The target was a rhodanese domain-containing protein from Nocardioides.

Target sequence: MSLEDRRDAAPARRVTADDVTDAVLCGSWVIDLRDRQRYAEAHVPGTVNVEWSADFATYVGWLVPWHDDIVLLSDSPDLLEPALRDLARIGIDGVGTHVLSPEPPPASYRRVEWADYLAADPAHRRVLVDVRDADEHERAHLPGAIHVPLHDVERIGPTLPSGELWVHCRSGRTAAVAASLFQRLGRAVVHIDDRWDRVADRAVPHGSRAA

Starting nanobody, numbered sequentially rather than by an antibody scheme: EVQLVESGGGVVQPGGSLRLSCAASGFTIRRAPMYWYRQAAGIERELIAEITRDGSIHYVDSVKGRFTISRDNSENTMYLQMNSLRAEDTGLYYCARVHPLKLPSSSGNILDNLYWGQGTLVTVSS

Here is the predicted structure of the unmutated complex.
């Protein structure tokens, strides 16, 4: 790695666990880079999961208002540098970083497949939430699904019916981000981490009712 | 340490106006989603108005056009201007925010996960 490669990256600020708590309380974006499976099992309350991938900066760019403060969390310091570089490419610098301790954080939510949704006890209050693009939802969706595009989660989440939100998208990836956002809003969530294709044969066109 | 304190409630005739305040401490309201709820005697609190993280404002149909939510970031205070008040608007008014460190209840009831102020009473009587 040459000195010239490092000239393009803004310096990271290492922060403490107390700083992370303060960031959550003050409404800063605390983004956990861990894969969605590890996040669902145990995470810091009030954080958002955007797993490290080639799409990381794209998700951050969609979610985080320009100039809002960001803190990145990871259990591996090796992922922080490439994440910081990707954010710098889209004009985001001055980012805080924190490496999680081995002690599992206290928040969690279930991560399930479509089979679990289809088998779930209908007596439990649940709300199916589709975070795919509007044209995907309009083309076909499961009966009763409420469409909440990712960028509308903060606005619509508090007005959704009471009950556990079962969140899905096309592949499960965007739904992980959305599930963490809904939980940050105080909603109980279940992440459907499964492909839409598994249930597409049960779908109806937009606006269809049981006729 | 996180506190919300409502004020400005009182007794008013139908058609009258009141302005409620919600003073916040322990967090900055600028980027926090904030809500107004009201509670009539003996029933569950209902959402009436919100400001989202990005500053978008939403109202329930029963108050649209009559109530206006706003905030003053320099005073860390949210307001609810209530005009054209009706008897059905009588109740305790609470400001609220999601408790960012509290785990959601298994019931899925968002009311269990909010920070609440003490409430301020609004009475609309002829």
């Amino acid at each position: 790695m040459s000195l010239e490669d490092r000239r393009d990256a803004a310096p990271a600020r290492r922060v403490t666990a107390d700083d992370v708590t303060d960031a959550v309380l003050c409404g800063s974006w605390v983004i956990d880079l861990r894969d969605r499976q590890r996040y669902a099992e145990a995470h810091v309350p009030g954080t958002v999961n955007v797993e490290w991938s080639a799409d990381f900066a794209t998700y951050v760019g969609w979610l985080v208002p320009w100039h809002d403060d960001i803190v990145l969390l990871s259990d591996s310091p090796d992922l922080l540098e490439p994440a910081l570089r990707d954010l710098a490419r889209i004009g985001i610098d001055g980012v805080g970083t924190h490496v999680l301790s081995p002690e599992p954080p206290p928040a969690s939510y279930r991560r399930v497949e479509w089979a679990d949704y289809l088998a779930a006890d209908p007596a439990h209050r649940r709300v199916l939430v589709d975070v795919r693009d509007a044209d995907e939802h309009e083309r076909a969706h499961l009966p009763g699904a409420i469409h909440v595009p990712l960028h509308d989660v903060e606005r619509i989440g508090p007005t959704l019916p009471s009950g556990e939100l079962w969140v899905h998208c096309r592949s499960g990836r965007t739904a992980a981000v959305a599930a963490s956002l809904f939980q940050r809003l105080g909603r109980a969530v279940v992440h459907i981490d499964d492909r839409w294709d598994r249930v597409a044969d049960r779908a109806v066109p937009h606006g269809s009712r049981a006729a | 340490e996180v506190q919300l304190v409502e004020s400005g409630g009182g007794v008013v005739q139908p058609g009258g106006s009141l302005r409620l305040s919600c003073a916040a401490s322990g967090f900055t309201i600028r980027r926090a989603p904030m809500y107004w709820y009201r509670q009539a005697a003996g029933i569950e609190r209902e959402l009436i108005a919100e400001i989202t993280r990005d500053g978008s404002i939403h109202y329930v149909d029963s108050v649209k056009g009559r109530f206006t939510i706003s905030r003053d970031n320099s005073e860390n205070t949210m307001y609810l201007q209530m005009n054209s008040l009706r008897a059905e608007d009588t109740g305790l008014y609470y400001c609220a925010r999601v408790h960012p460190l509290k785990l959601p209840s298994s019931s899925g009831n968002i009311l269990d996960n909010l920070y609440w102020g003490q409430g301020t009473l609004v009475t609309v009587s002829s």

All structures and binding effects described here came from computational prediction, not from experiment.

## Design 1: V98W

The mutation V98W, in CDR3, made the modelled interaction much weaker. The binder's Val98 had rested against target Leu185, whereas with tryptophan the nanobody could not be placed reliably on the target. This left no new contacts to interpret, although the indole ring was plausibly too large for the site. The starting design remained the current lead.

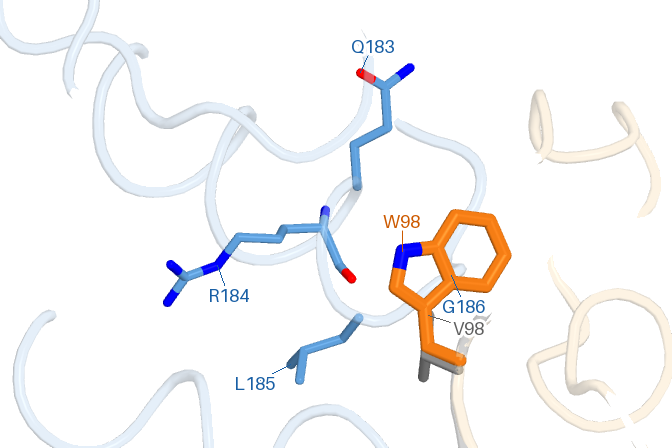
V98W beside target Gln183, Arg184, Leu185 and Gly186, with the old side chain in gray, the new one in orange and target residues in blue. The close-ups each come from a single predicted structure, whose polar contacts are dashed; only those that persist from model to model count as bonds in the text.

## Design 2: Y35T/V98A

Y35T/V98A came out behind the current lead in the prediction. In CDR1, Tyr35 had packed against target Pro158, and the shorter threonine made no stable contact. Ala98 still reached target Leu185, and binder Thr28 gained contacts with target Leu25 and Cys26. Losing the ring against the proline was a likely cost, but its effect could not be separated from that of shrinking Val98.

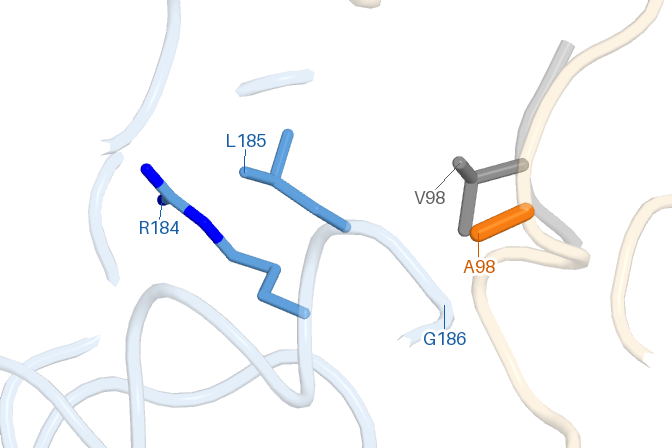
V98A with target Arg184, Leu185 and Gly186.

## Design 3: R53K

With R53K, in CDR2, predicted binding was essentially unchanged. Lysine preserved the hydrogen bond to the backbone of target Gly27 and the packing against target Trp29 and Arg184, but no longer packed against Gly27 or Glu154. Either side chain placed a positive charge near that of target Arg184. The two long, basic residues appeared to serve similarly, and arginine was retained.

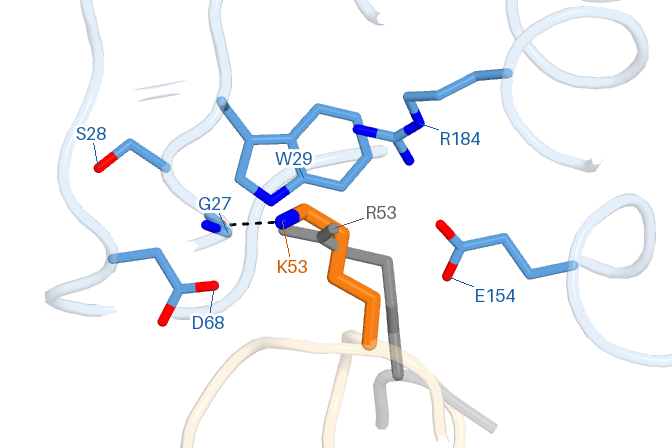
R53K among target Gly27, Trp29, Glu154 and Arg184.

## Design 4: S107G

The CDR3 mutation S107G finished about level with the current lead in the prediction. Serine had only grazed target Gly163, and glycine lay just as loosely against target Gly163 and Glu164. The side chain probably contributed little, and the mutation was not carried forward.

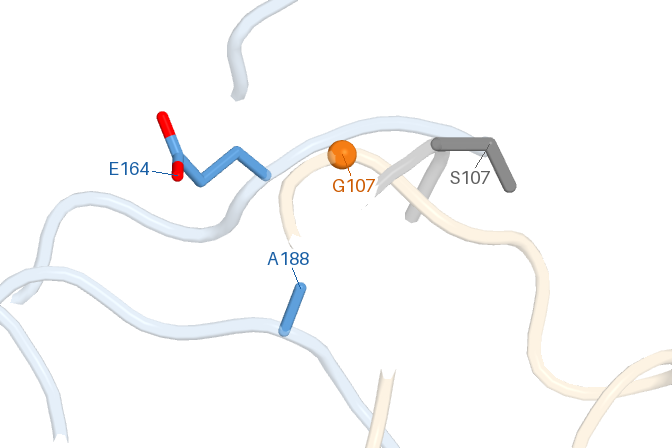
S107G near target Glu164 and Ala188.

## Design 5: H58Y/L101Y

Together, H58Y/L101Y strengthened the modelled interaction, and this design became the current lead. In CDR2, His58 had packed against target Arg155, while Tyr58 only brushed target Thr159. In CDR3, Tyr101 kept leucine's contacts with target Thr21, Val24 and Leu25, adding a hydrogen bond to Thr21 and packing against Pro45. Position 101 showed the more obvious gain in contacts, but this design alone could not assign the benefit to either mutation.

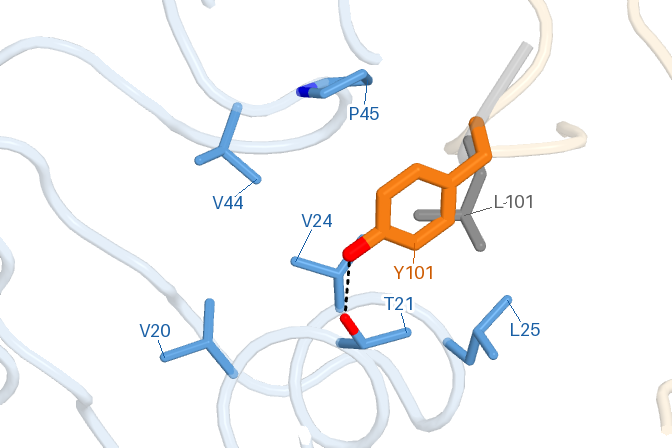
L101Y with target Thr21, Val24, Leu25 and Pro45.

## Design 6: Y101L

The reversion Y101L came out ahead in the prediction and was adopted. Leucine gave up the contacts with target Thr21 and Pro45 and lay against Val24 and Leu25 alone, while binder Thr52 gained packing against target Arg155. An aliphatic side chain may have fitted the hydrophobic helix surface better than a hydrogen-bonding ring did.

The current lead now differed from the start only by H58Y, which therefore accounted for the earlier improvement. The sparse contacts of Tyr58 did not explain why it helped.

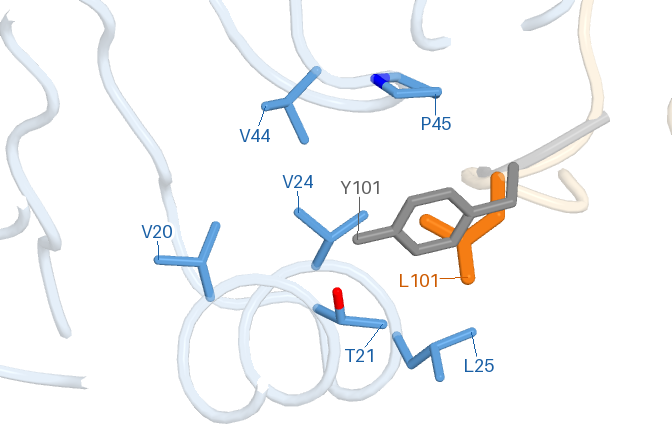
Y101L beside target Thr21, Val24, Leu25 and Pro45.

## Design 7: A32F

The modelled interaction grew stronger with A32F, in CDR1. Alanine had made no consistent contact, whereas phenylalanine reached target Cys26 and Gly27, where a helix gives way to a loop. Glycine leaves the backbone exposed, and covering it with a larger nonpolar group may have outweighed the loss of the hydrogen bond from binder Arg97 to the backbone of target Leu25. A32F joined H58Y in the current lead.

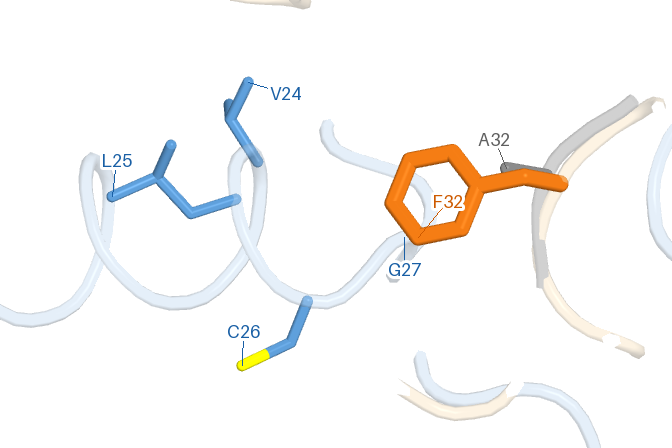
A32F alongside target Val24, Leu25, Cys26 and Gly27.

## Design 8: P104L

P104L, in CDR3, fell behind the current lead in the prediction. Proline had sat against target Gln183, Gly186, Arg187 and Ala188. Leucine instead met target Pro45 and Pro106 and formed a backbone hydrogen bond with target Ser108. Its neighbours also changed partners: binder Leu103 exchanged target Pro45 and Ala107 for Arg184, and binder Leu101 lost target Val24. The rearrangement suggested that proline's constrained backbone helped to position the loop.

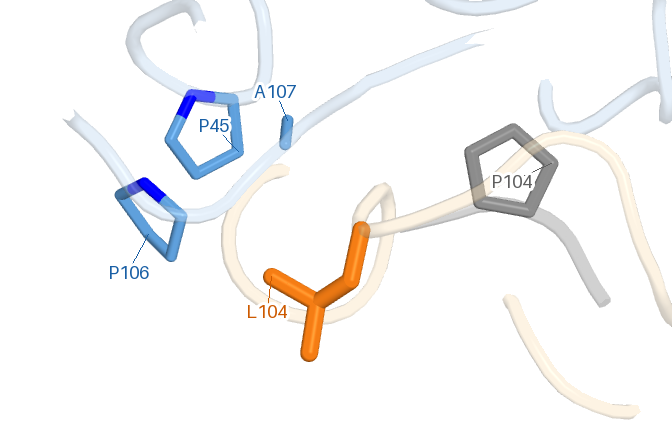
P104L with target Pro45, Pro106 and Ala107, the old binder superimposed on the new pose.

## Design 9: F32N/L103K

The pair F32N/L103K weakened the modelled interaction severely. Asn32 replaced the ring's packing against target Cys26 and Gly27 with a hydrogen bond to the backbone of target Leu25. In CDR3, Leu103 had covered target Pro45 and Ala107, but lysine merely skimmed target Pro106. Among other shifts, the salt bridge from binder Arg30 to target Asp68 disappeared. Both mutations put polar groups where nonpolar ones had packed, and either could have caused most of the loss.

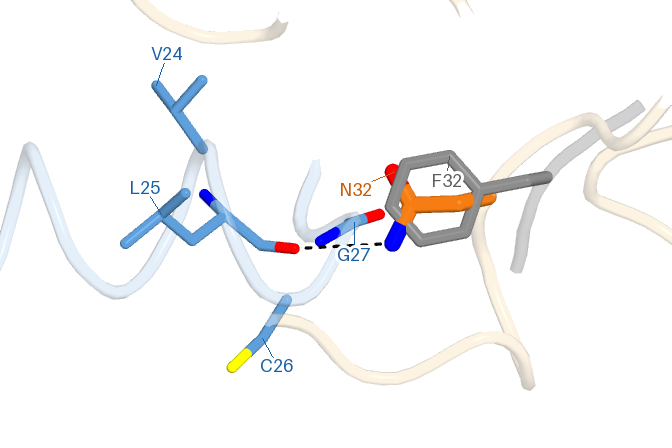
F32N near target Val24, Leu25, Cys26 and Gly27.

## Design 10: L101F

Predicted binding was weaker with L101F. Phenylalanine kept the contacts with target Val24 and Leu25 and extended to Thr21 and Pro45, while binder Asn113 gained a hydrogen bond to the backbone of target Gly186. These additions did not explain the outcome. It did, however, agree with the tyrosine result: both aromatic residues touched more of the target than leucine and fared worse, perhaps because a flat ring matched the surface less well.

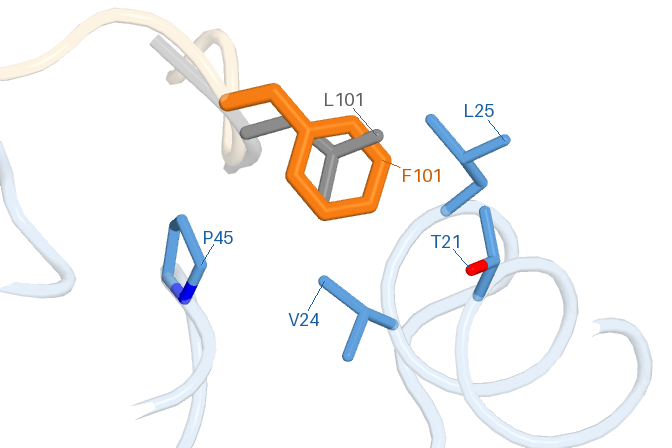
L101F with target Thr21, Val24, Leu25 and Pro45.

## Design 11: F32V

F32V left the modelled interaction about as strong as before. Valine lost the ring's packing and only just reached target Gly27. Elsewhere, binder Phe27 met target Cys26, binder Leu101 met target Thr21, and binder Arg97 recovered its hydrogen bond to the backbone of target Leu25. These gains may have compensated, so an aromatic ring did not seem essential here. Phe32 stayed in the current lead.

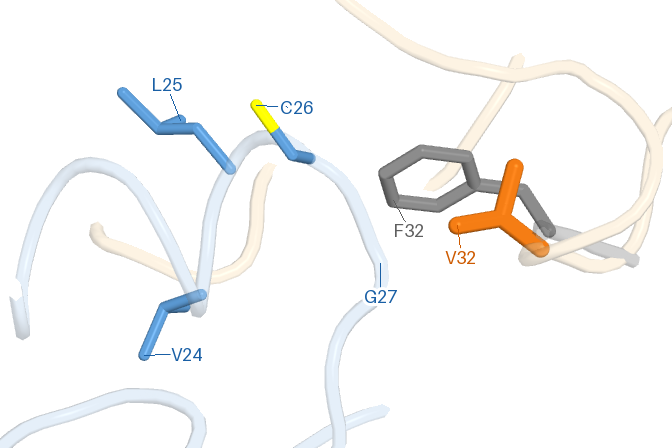
F32V beside target Val24, Leu25, Cys26 and Gly27.

## Design 12: F32A/L101E

The prediction placed F32A/L101E behind the current lead. Ala32 again made no lasting contact, although the hydrogen bond from binder Arg97 returned. Glu101 held on to target Leu25 but not Val24, and binder Pro100 and Pro104 lost target Leu25 and Ala188, respectively. A carboxylate would be expected to suit this hydrophobic patch poorly, but F32A undid an earlier gain and could have explained the decline by itself.

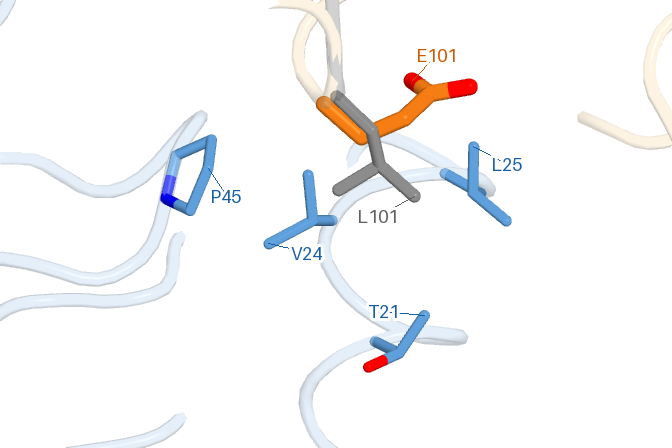
L101E near target Thr21, Val24, Leu25 and Pro45.

## Design 13: L103W

L103W gave a weaker modelled interaction. Tryptophan retained leucine's contacts with target Pro45 and Ala107 and added Pro106 and Gln183, while binder Ile110 and Asn113 gained contacts with target Gly186. The contacts offered no clear reason for the result. As at position 101, a bulky aromatic residue was a poorer choice than leucine despite its wider reach.

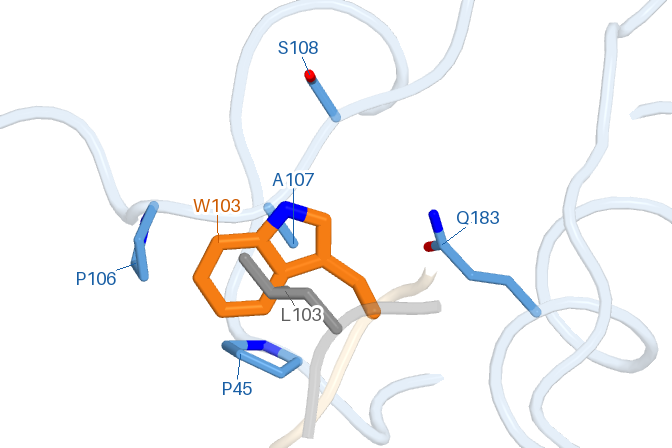
L103W among target Pro45, Pro106, Ala107 and Gln183.

## Design 14: L101A/P104G

L101A/P104G came out far behind in the prediction. Ala101 no longer reached target Val24 and Leu25, and Gly104 traded proline's packing for glancing contacts with target Ala107, Ser108 and Gln183. Binder Leu103 again left target Pro45 and Ala107 for Arg184. The design probably suffered from reduced hydrophobic contact and a more flexible loop, although the share of each mutation was unresolved.

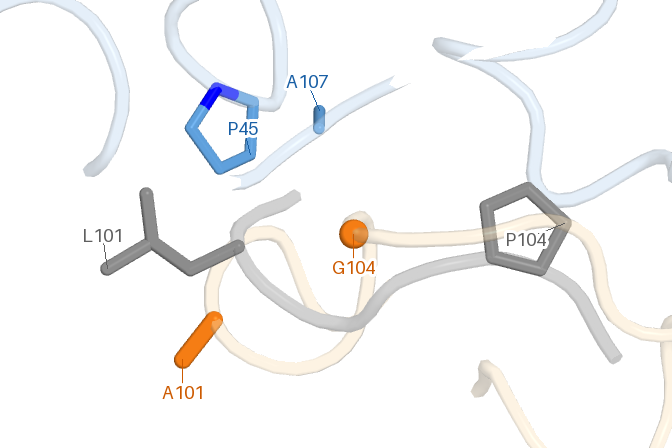
L101A/P104G with target Pro45 and Ala107, the old binder overlaid on the new pose.

## Design 15: R31K/V98D

The modelled interaction became weaker with R31K/V98D. In CDR1, Lys31 kept arginine's salt bridge to target Asp69 and its packing against Gly27, but lost the hydrogen bond to target Ser28. Where valine had packed against target Leu185, Asp98 made only marginal contact with Arg184 and Leu185. Placing a charge beside that leucine seemed the likelier cost, but neither mutation was tested alone.

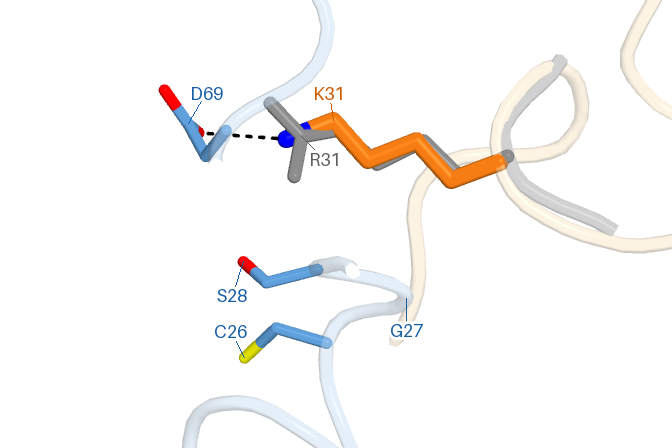
R31K alongside target Cys26, Gly27, Ser28 and Asp69.

## Design 16: P104E

With P104E, predicted binding was much weaker than for the current lead. Proline's packing against target Gln183 and the Gly186 to Ala188 loop gave way to a backbone hydrogen bond to Gln183. Binder Leu101 lost target Val24, and binder Leu103 lost target Ala107. Glutamate formed no salt bridge with the target's arginines in this region. As with leucine at this position, the disturbance spread along CDR3, consistent with a structural role for the proline.

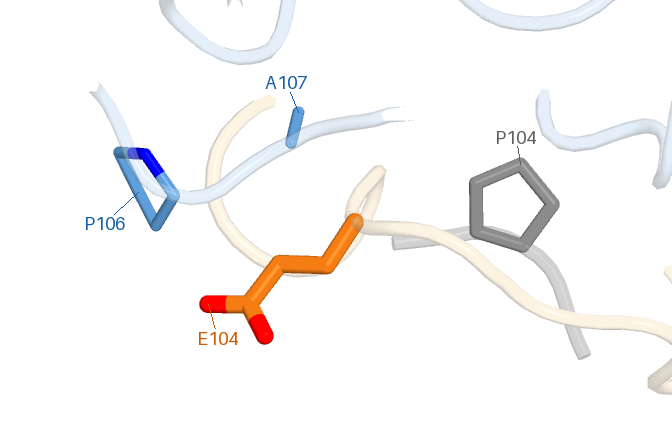
P104E with target Pro106 and Ala107, the old binder superimposed on the new pose.

## Overall comparison

The best of the series was design 7, which carried A32F/H58Y. It came out far ahead of the starting nanobody in the prediction, and its interface was modelled with confidence.

Final sequence: EVQLVESGGGVVQPGGSLRLSCAASGFTIRRFPMYWYRQAAGIERELIAEITRDGSIYYVDSVKGRFTISRDNSENTMYLQMNSLRAEDTGLYYCARVHPLKLPSSSGNILDNLYWGQGTLVTVSS

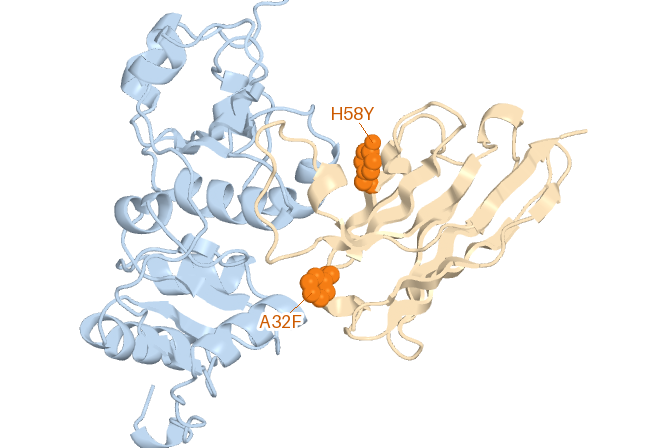
The final complex, with the target in pale blue, the binder in pale orange and the side chains changed by A32F/H58Y as orange spheres.

The predictions favored a CDR3 built from compact nonpolar residues. Val98 lay against target Leu185, Pro100 and Leu101 against target Val24 and Leu25, Leu103 against target Pro45 and Ala107, and Pro104 against target Gln183 and the loop around Gly186.

CDR1 and CDR2 supplied complementary charges, with binder Arg30, Arg31 and Arg53 pairing with target Asp68, Asp69 and Glu154, respectively. Lysine served about as well at position 53 when tested in the starting design. At binder position 32, beside target Cys26 and Gly27, the predictions favored a nonpolar residue larger than alanine, either phenylalanine or valine. They also preferred tyrosine to histidine at position 58, near target Thr159, and were consistent with keeping Tyr35 against target Pro158.

The changes most clearly disfavored were tryptophan at binder position 98 or 103, tyrosine or phenylalanine at 101, and replacement of Pro104. Charged residues at 98, 101 or 103, and alanine at 98 or 101, also accompanied weaker predicted binding, though each was tested only alongside another mutation. At these CDR3 positions, the predictions favored medium-sized aliphatic side chains and an intact proline over larger residues that simply made more contacts.